# A nanobody against a SpoVT-AbrB domain-containing protein

The target is a SpoVT-AbrB domain-containing protein from Cytophagales, and the binder is a nanobody. Structures and binding effects in this document are all inferred by computation; none has been observed in an experiment.

Target sequence: MSTSTTAPTLSVSATRRVLLSKELCRVLGLKAGHRIDLIPPPRRGGVWHLDIRPRVGKPLTHTPATRPMFFCAHHISRDVLHDGVQVRKRIKLVLADEVAATAGLYRLLEQ

Starting nanobody: QVQLQESGGGLVQPGGSLRLSCAASGDVSDLLVLGWYRQSPGKQRELVATINRVGSKNHVYSVKGRFTISRENAKNAWYLQMNSLKPEDTGVYYCHAIFADPSDSWGQGTQVTVSS

Co-folded model of the target and the binder:
Amino acid sequence: MSTSTTAPTLSVSATRRVLLSKELCRVLGLKAGHRIDLIPPPRRGGVWHLDIRPRVGKPLTHTPATRPMFFCAHHISRDVLHDGVQVRKRIKLVLADEVAATAGLYRLLEQ
Amino acid sequence: QVQLQESGGGLVQPGGSLRLSCAASGDVSDLLVLGWYRQSPGKQRELVATINRVGSKNHVYSVKGRFTISRENAKNAWYLQMNSLKPEDTGVYYCHAIFADPSDSWGQGTQVTVSS
Repeated sequence: MSTSTTAPTLSVSATRRVLLSKELCRVLGLKAGHRIDLIPPPRRGGVWHLDIRPRVGKPLTHTPATRPMFFCAHHISRDVLHDGVQVRKRIKLVLADEVAATAGLYRLLEQ
Repeated sequence: QVQLQESGGGLVQPGGSLRLSCAASGDVSDLLVLGWYRQSPGKQRELVATINRVGSKNHVYSVKGRFTISRENAKNAWYLQMNSLKPEDTGVYYCHAIFADPSDSWGQGTQVTVSS
């Protein structure tokens, strides 16, 4: 009874490198050069958002087809990455619902 | 309920500068992203620049290096500094705020005309 873990996710490292899973890119139609913005919560434990509306944000880096696309989100503060003891090594976020007011803006849930 | 009011538009010669202001009334603590848009005659409204709730700024290529979005948190206001204006920048400029409680607000617009 094993299942494939193909959820549409992204991860944020302590150095603010954001890696997008291939399933996330497939579900949202993201390609190299597509501009996106990752919006952290104002404090730990809040809701993250992903903005994929065209023409703004950081461009996804061109990568070989076998490697995940990424960008660097230097705007994310250490407070958001911190767990109260240390900066977390990696935060994994799963794609949730689209914000009803604006197409292309999605909630992300911490795993 | 947040309401937005733009100001600072006007007539300016090519190469000139204008500073647009967007003032918010109400509680902006749930803000996700602020944007400036513009609409030229006969065209669809287009994004110009954004600033998200943590201050990360993005500008579309056509205005990069000439326009700068900013926010003054203490005054519930944000700005678009427009330098080296070109006739192509002519249009109605709107500010737009998106909130996490899935609401958004548009201002009513301010006219910018760049003409000799």

## CDR1 and CDR2

The first variant is L32N + S56V, with one swap in CDR1 and one in CDR2. Its predicted affinity falls sharply, and the starting nanobody remains the working design. There, L32 packs against the target's H49 and S56 against the target's H75. The variant settles into no reliable pose, so its new contacts are unknown. Trading an apolar leucine for a polar asparagine plausibly weakens the packing, but the two swaps cannot be separated.

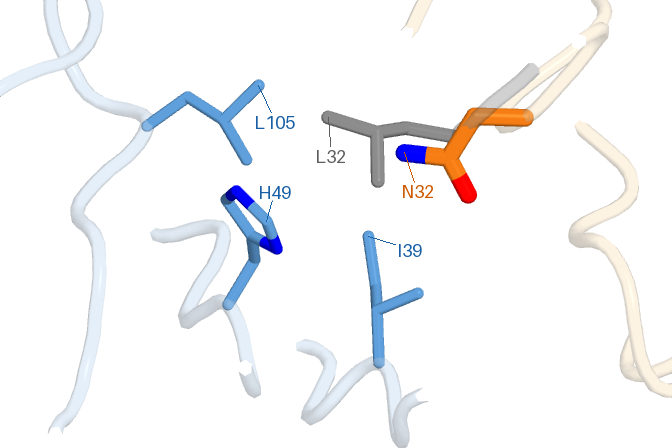
L32N laid onto the earlier design's pose, with the old side chain in gray, the new one in orange and the target's I39, H49 and L105 in blue. Here and below, any dashes link polar atoms that lie close in one sampled model; the text counts only contacts that most of the models share.

L32D + R53Q again pairs CDR1 with CDR2. It is computed to be highly unfavorable and is dropped. In the working design, the side chain of the binder's R53 hydrogen-bonds to the backbone of the target's P40 and packs on P42, while L32 rests on H49. No trustworthy placement emerges for either new residue. A charged aspartate is probably a poor substitute for leucine in a packing role, though R53Q may share the blame.

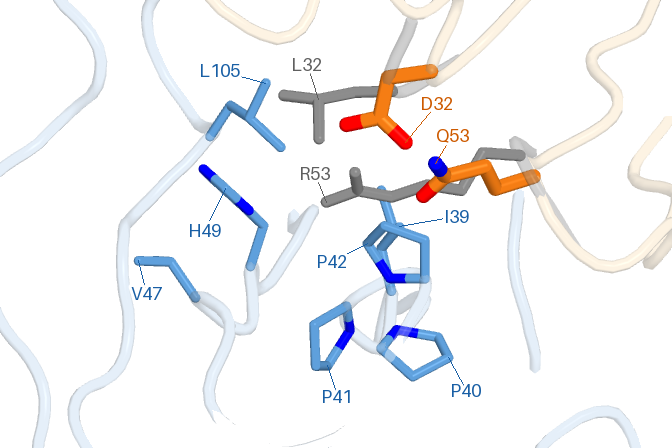
L32D and R53Q laid onto the earlier design's pose, with the target's I39, P40, P41, P42, V47, H49 and L105.

R53I + S56G changes two CDR2 positions. The pair is predicted to destabilize the complex, plainly though not drastically, and the working design stands. The model gives no dependable contacts for I53 or G56. One likely factor is that isoleucine's side chain cannot form the hydrogen bond that R53 makes to P40's backbone. Glycine also removes the side chain that S56 sets against H75, so the loss has two possible sources.

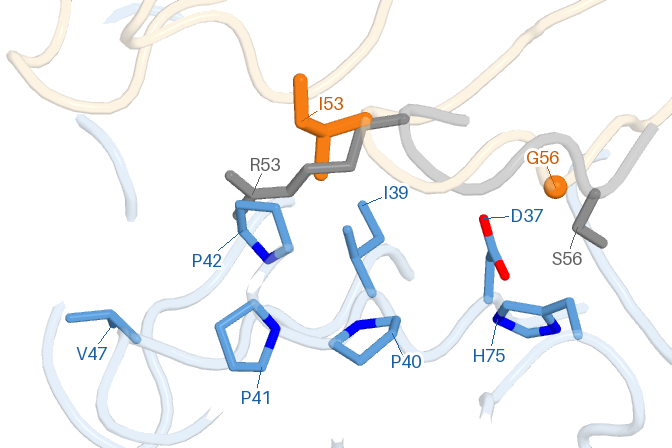
R53I and S56G, with the target's D37, I39, P40, P41, P42, V47 and H75.

T50R + V54S stays within CDR2. By the score this variant is greatly inferior, and neither swap is kept. Beforehand, T50 packs on the target's V56, and V54 packs on P40 and H75. Afterwards the interface is not modelled with confidence. A long, charged arginine is an unlikely replacement for a small threonine beside a valine, but V54S also gives up apolar surface.

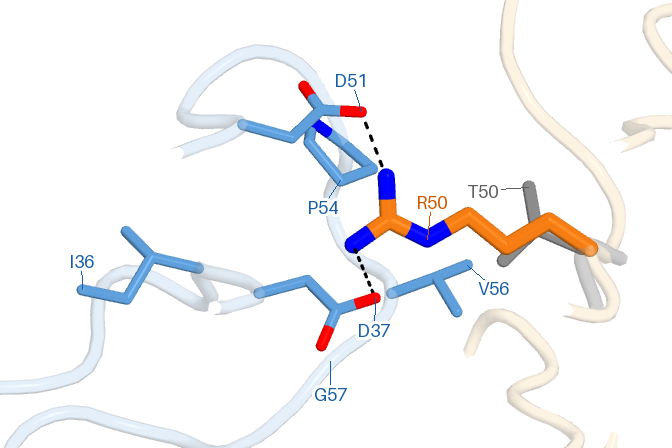
T50R, with the target's I36, D37, D51, P54, V56 and G57.

## CDR1 and CDR3

L32K + A100G joins a CDR1 swap to one in CDR3. Computed binding goes down by a large margin, leaving the working design unchanged. L32 packs on H49, whereas the binder's A100 only grazes H49 and R107. Where the new side chains would sit remains unresolved. Lysine brings a positive charge to a spot where leucine offers an apolar one, which is the likelier problem, although A100G is not tested separately.

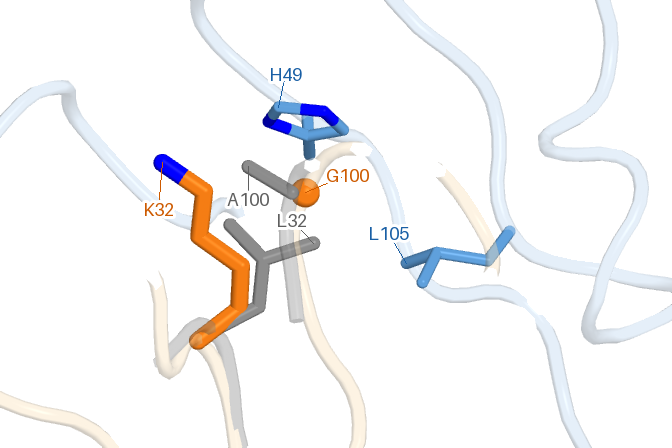
L32K and A100G laid onto the earlier design's pose, with the target's H49 and L105.

L31F + P102E also spans CDR1 and CDR3. Predicted affinity rises strongly, and both swaps are carried into the working design. Residue 31 has no lasting target contact before or after. P102 merely skims the target's V99 and A100, while E102 hydrogen-bonds to H49, packs on V99 and forms a salt bridge with R107. The pose also shifts: N52 gains a hydrogen bond to D51, and V54 packs on D37. Glutamate's negative charge complements R107, but the pair does not show which swap drives the gain.

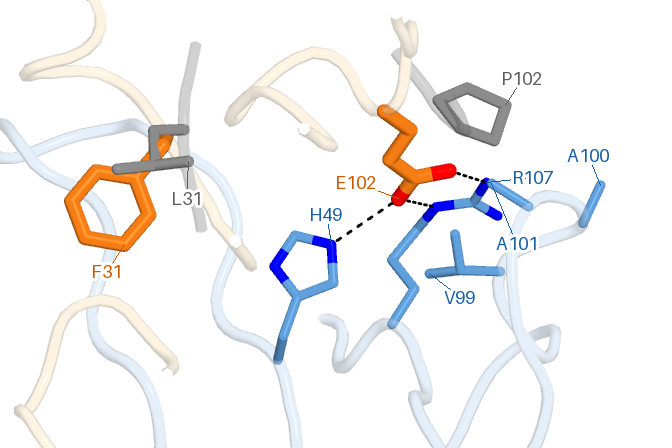
L31F and P102E, with the target's H49, V99, A100, A101 and R107.

## CDR2 and CDR3

K57W is a single swap in CDR2. It is computed to be favorable, a clear gain, and W57 joins the working design. The direct contacts say little: K57 lightly touches the target's R55 and V56, and W57 lightly touches R55 alone. Nearby, T50 gains a hydrogen bond to the target's R53. Removing a positive charge close to the target's arginines may ease repulsion.

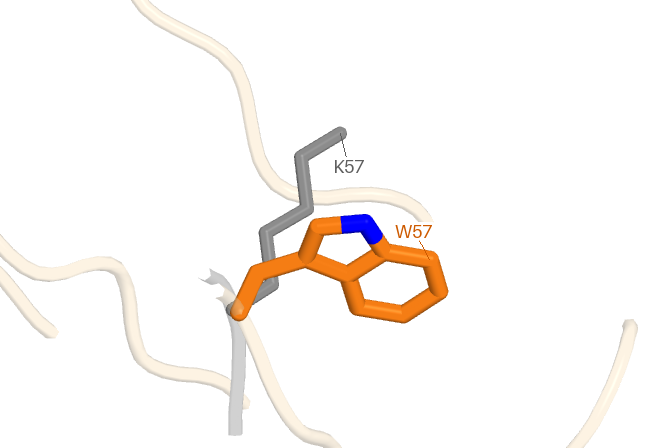
K57W, with no target residue close enough to be drawn.

I98N is a single swap in CDR3. It is predicted to destabilize the complex severely, so I98 is retained. The isoleucine packs on the target's A101 and T102; the asparagine leaves both and makes only slight contact with L105. The inference is simple: a polar side chain is a poor replacement for an apolar one that packs here.

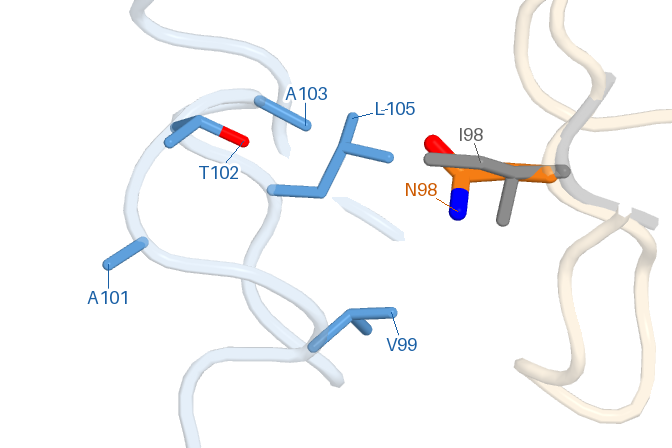
I98N, with the target's V99, A101, T102, A103 and L105.

T50N tests this CDR2 position alone. Predicted affinity is essentially unchanged, and the working design keeps T50. Threonine hydrogen-bonds to the target's R53 and packs on it; asparagine keeps the hydrogen bond but not the packing. The binder's own R53 also stops packing on I39. Since both side chains are small and polar, the surviving hydrogen bond may account for the near-tie.

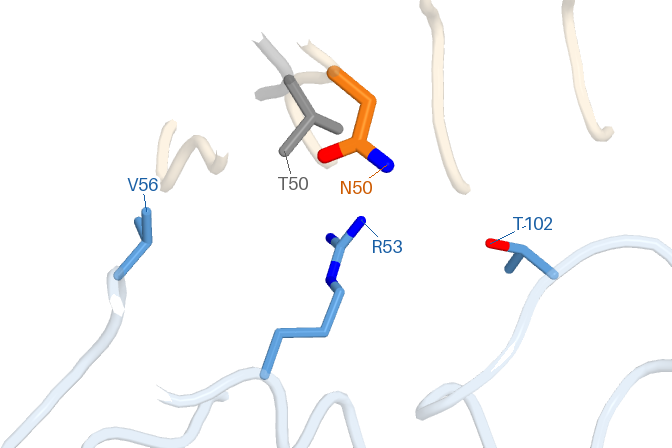
T50N, with the target's R53, V56 and T102.

S56A + D104L combines CDR2 with CDR3. By the score the variant is inferior, and it is not adopted. S56 hydrogen-bonds to D37 and packs on V56, while A56 packs on H75 instead. Residue 104 packs on A101 either way. The pose moves, giving Y37 a hydrogen bond to the target's R53 but costing T50 its own. Alanine's side chain cannot hydrogen-bond, which may explain part of the loss; D104L cannot be excluded as a cause.

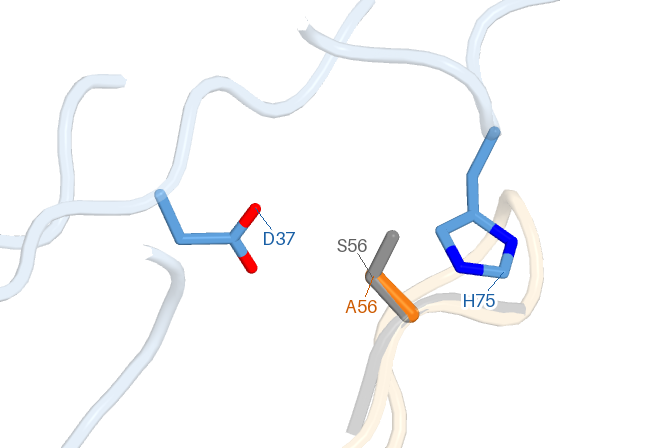
S56A, with the old binder laid onto the new pose and the target's D37 and H75.

## L32 and its CDR2 neighbors

L32F + H59N swaps one residue in CDR1 and one in CDR2. Computed binding drops heavily, and the working design is kept. L32 now packs on both H49 and L105, while H59 has no persistent target contact. The variant yields no reliable pose. Phenylalanine is apolar like leucine but bulkier, so size may matter at position 32, with H59N a possible contributor.

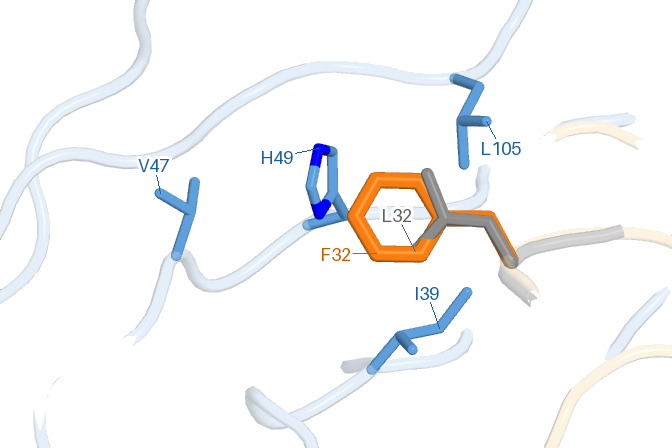
L32F laid onto the earlier design's pose, with the target's I39, V47, H49 and L105.

L32I + T50L again touches CDR1 and CDR2. It is computed to be strongly unfavorable, and neither residue is carried forward. T50 starts with its hydrogen bond to, and packing on, the target's R53; L32 packs on H49 and L105. The new arrangement cannot be read with confidence. Leucine's side chain at position 50 cannot hydrogen-bond to that arginine, a plausible reason for some of the loss, but L32I changes the packing residue at the same time.

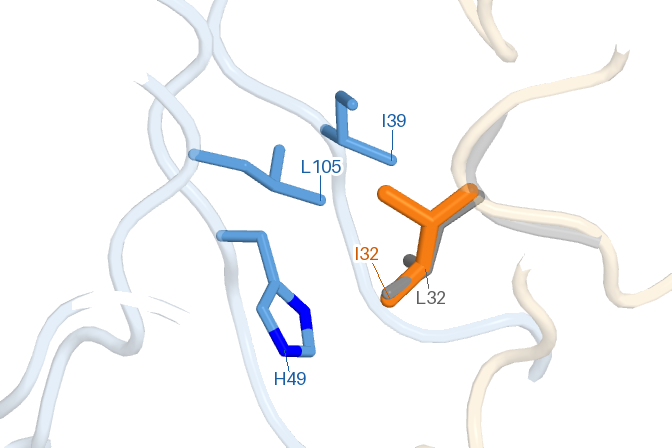
L32I laid onto the earlier design's pose, with the target's I39, H49 and L105.

## CDR3 and the CDR2 edge

E102P changes CDR3 alone. It is predicted to leave the stability of the complex about where it was, and the working design keeps E102. Proline loses the hydrogen bond to H49 and the salt bridge with R107, retaining only a faint touch on V99. V54 gains packing on I39, while T50 stops packing on the target's R53. The contacts do not explain why so visible a loss costs so little; the salt bridge may add less than its appearance suggests.

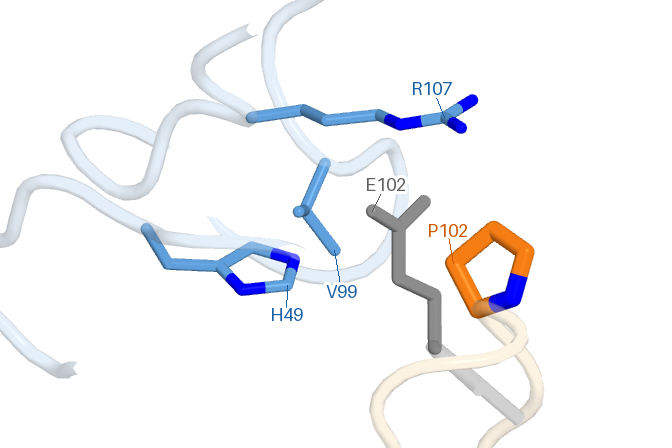
E102P, with the target's H49, V99 and R107.

S56T + N58Y alters two CDR2 residues. Predicted affinity falls plainly, and both original residues stay. T56 keeps the hydrogen bond to D37, adds one to V56's backbone, and packs on D37, P54 and V56. Y58 still packs on the target's R55 but loses N58's hydrogen bond to P54's backbone, and T50 loses its bond to the target's R53. Tyrosine's bulk may disturb this edge, outweighing what threonine gains, though the pair leaves this open.

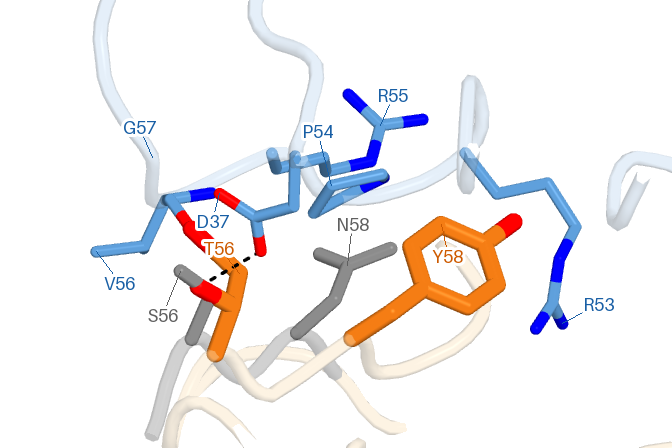
S56T and N58Y, with the target's D37, R53, P54, R55, V56 and G57.

## CDR1, CDR2 and CDR3 together

L34V + R53N pairs CDR1 with CDR2. This variant is superior by the score, a clear step, and both swaps enter the working design. Residue 34 makes no stable target contact in either form. N53 keeps the side-chain hydrogen bond to P40's backbone but gives up arginine's packing on I39 and P42. As the pose shifts, L32 packs on I39 and P42, and V33 on I39. A smaller polar residue may preserve the useful bond while leaving room for these neighbors, but L34V may also contribute.

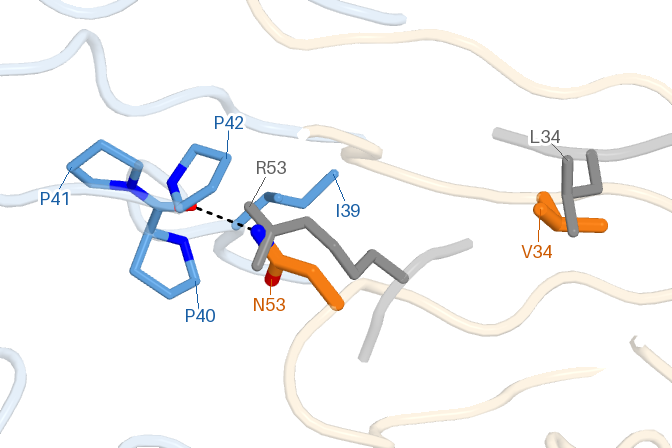
L34V and R53N, with the target's I39, P40, P41 and P42.

H96Y is a single CDR3 swap. It is predicted to be moderately destabilizing, so H96 remains. Histidine only brushes A101 and T102, whereas tyrosine hydrogen-bonds to the target's R53. Elsewhere, L47 loses its packing on that arginine, N52 on I39 and D104 on A101. The larger side chain probably disturbs its surroundings by more than one new hydrogen bond repays.

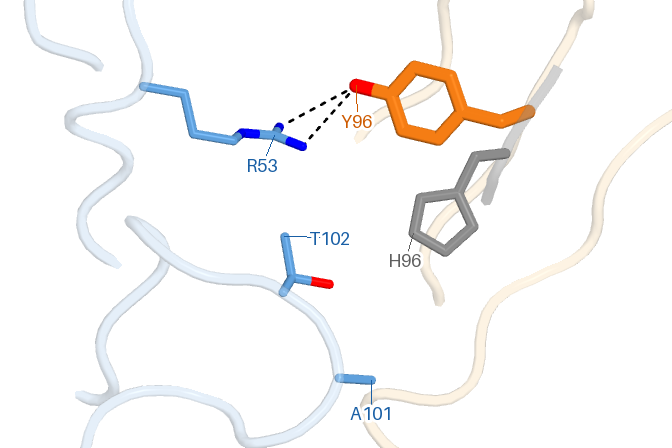
H96Y, with the target's R53, A101 and T102.

L32F now appears alone in CDR1. It is computed to be markedly unfavorable, and L32 stays. Both side chains pack on I39 and H49, but phenylalanine exchanges P42 for L105. S56 loses its hydrogen bond to D37, and I98 its packing on L105. The wider ring may crowd this region, showing that apolar character alone does not suffice.

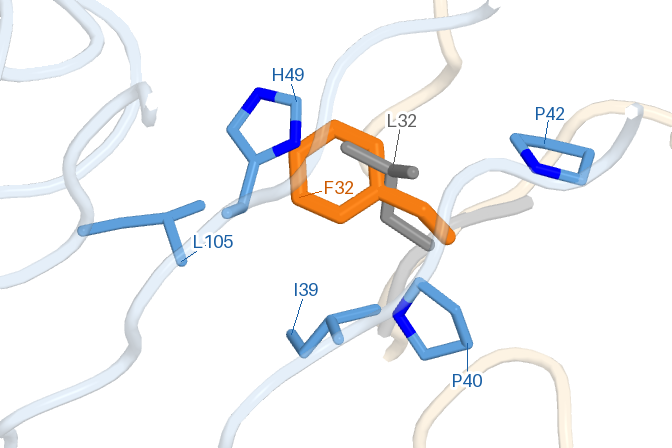
L32F, with the target's I39, P40, P42, H49 and L105.

S56G + E102I joins CDR2 to CDR3. Computed binding goes down plainly, and the working design is unchanged. S56 gives up its hydrogen bond to D37, leaving G56 with a slight touch on H75. I102 lacks the hydrogen bond to H49 and the salt bridge with R107, although N58 gains packing on V56. Losing polar contacts at both positions together is a reasonable explanation; the near-neutral E102P warns against blaming position 102 alone.

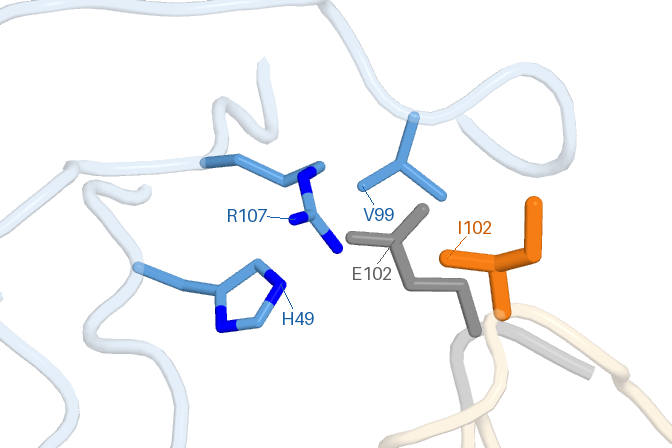
E102I, with the target's H49, V99 and R107.

## The complete interface

The best design overall carries L31F, L34V, R53N, K57W and P102E, and is predicted to bind far more strongly than the starting nanobody.

Final nanobody: QVQLQESGGGLVQPGGSLRLSCAASGDVSDFLVVGWYRQSPGKQRELVATINNVGSWNHVYSVKGRFTISRENAKNAWYLQMNSLKPEDTGVYYCHAIFADESDSWGQGTQVTVSS

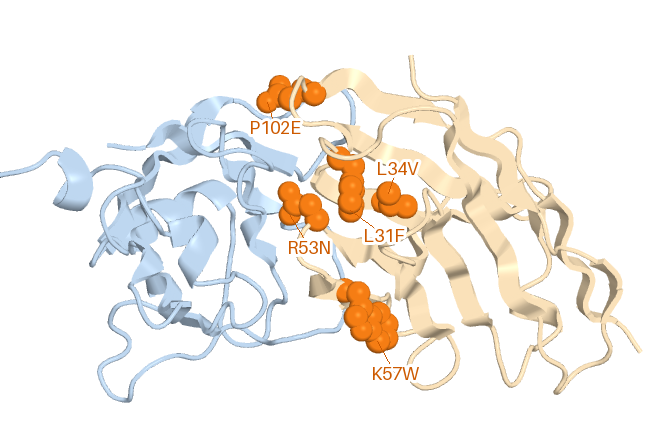
The whole final complex, with the target in pale blue, the binder in pale orange and the side chains that differ from the start as orange spheres.

## What this target wants from a binder

The predictions favor an apolar anchor at each end of the interface. L32 packs on I39, P42 and H49, and I98 on T102 and L105. Leucine is the best residue tried at position 32: phenylalanine alone is strongly unfavorable, and the asparagine, aspartate, lysine and isoleucine variants also fall, each alongside another swap. At position 98, polar asparagine is best avoided.

Between these anchors, CDR2 calls for compact polar side chains. N52 and S56 hydrogen-bond to D37, and N53 to P40's backbone. Every replacement of S56 accompanies a loss, but always within a pair, so serine is a cautious preference. Position 50 accepts threonine or asparagine about equally; arginine and leucine appear only in failing pairs. N58 is also worth keeping, with the same reservation about N58Y.

The target's arginines make charge worth considering. D30 pairs with R43 and E102 with R107, while K57W removes a positive charge near R55. Yet E102P scores about the same as glutamate, so an acid at position 102 is reasonable rather than proven essential. F31 and V34 lack steady target contacts in the variants that introduce them, and their separate contributions remain unknown.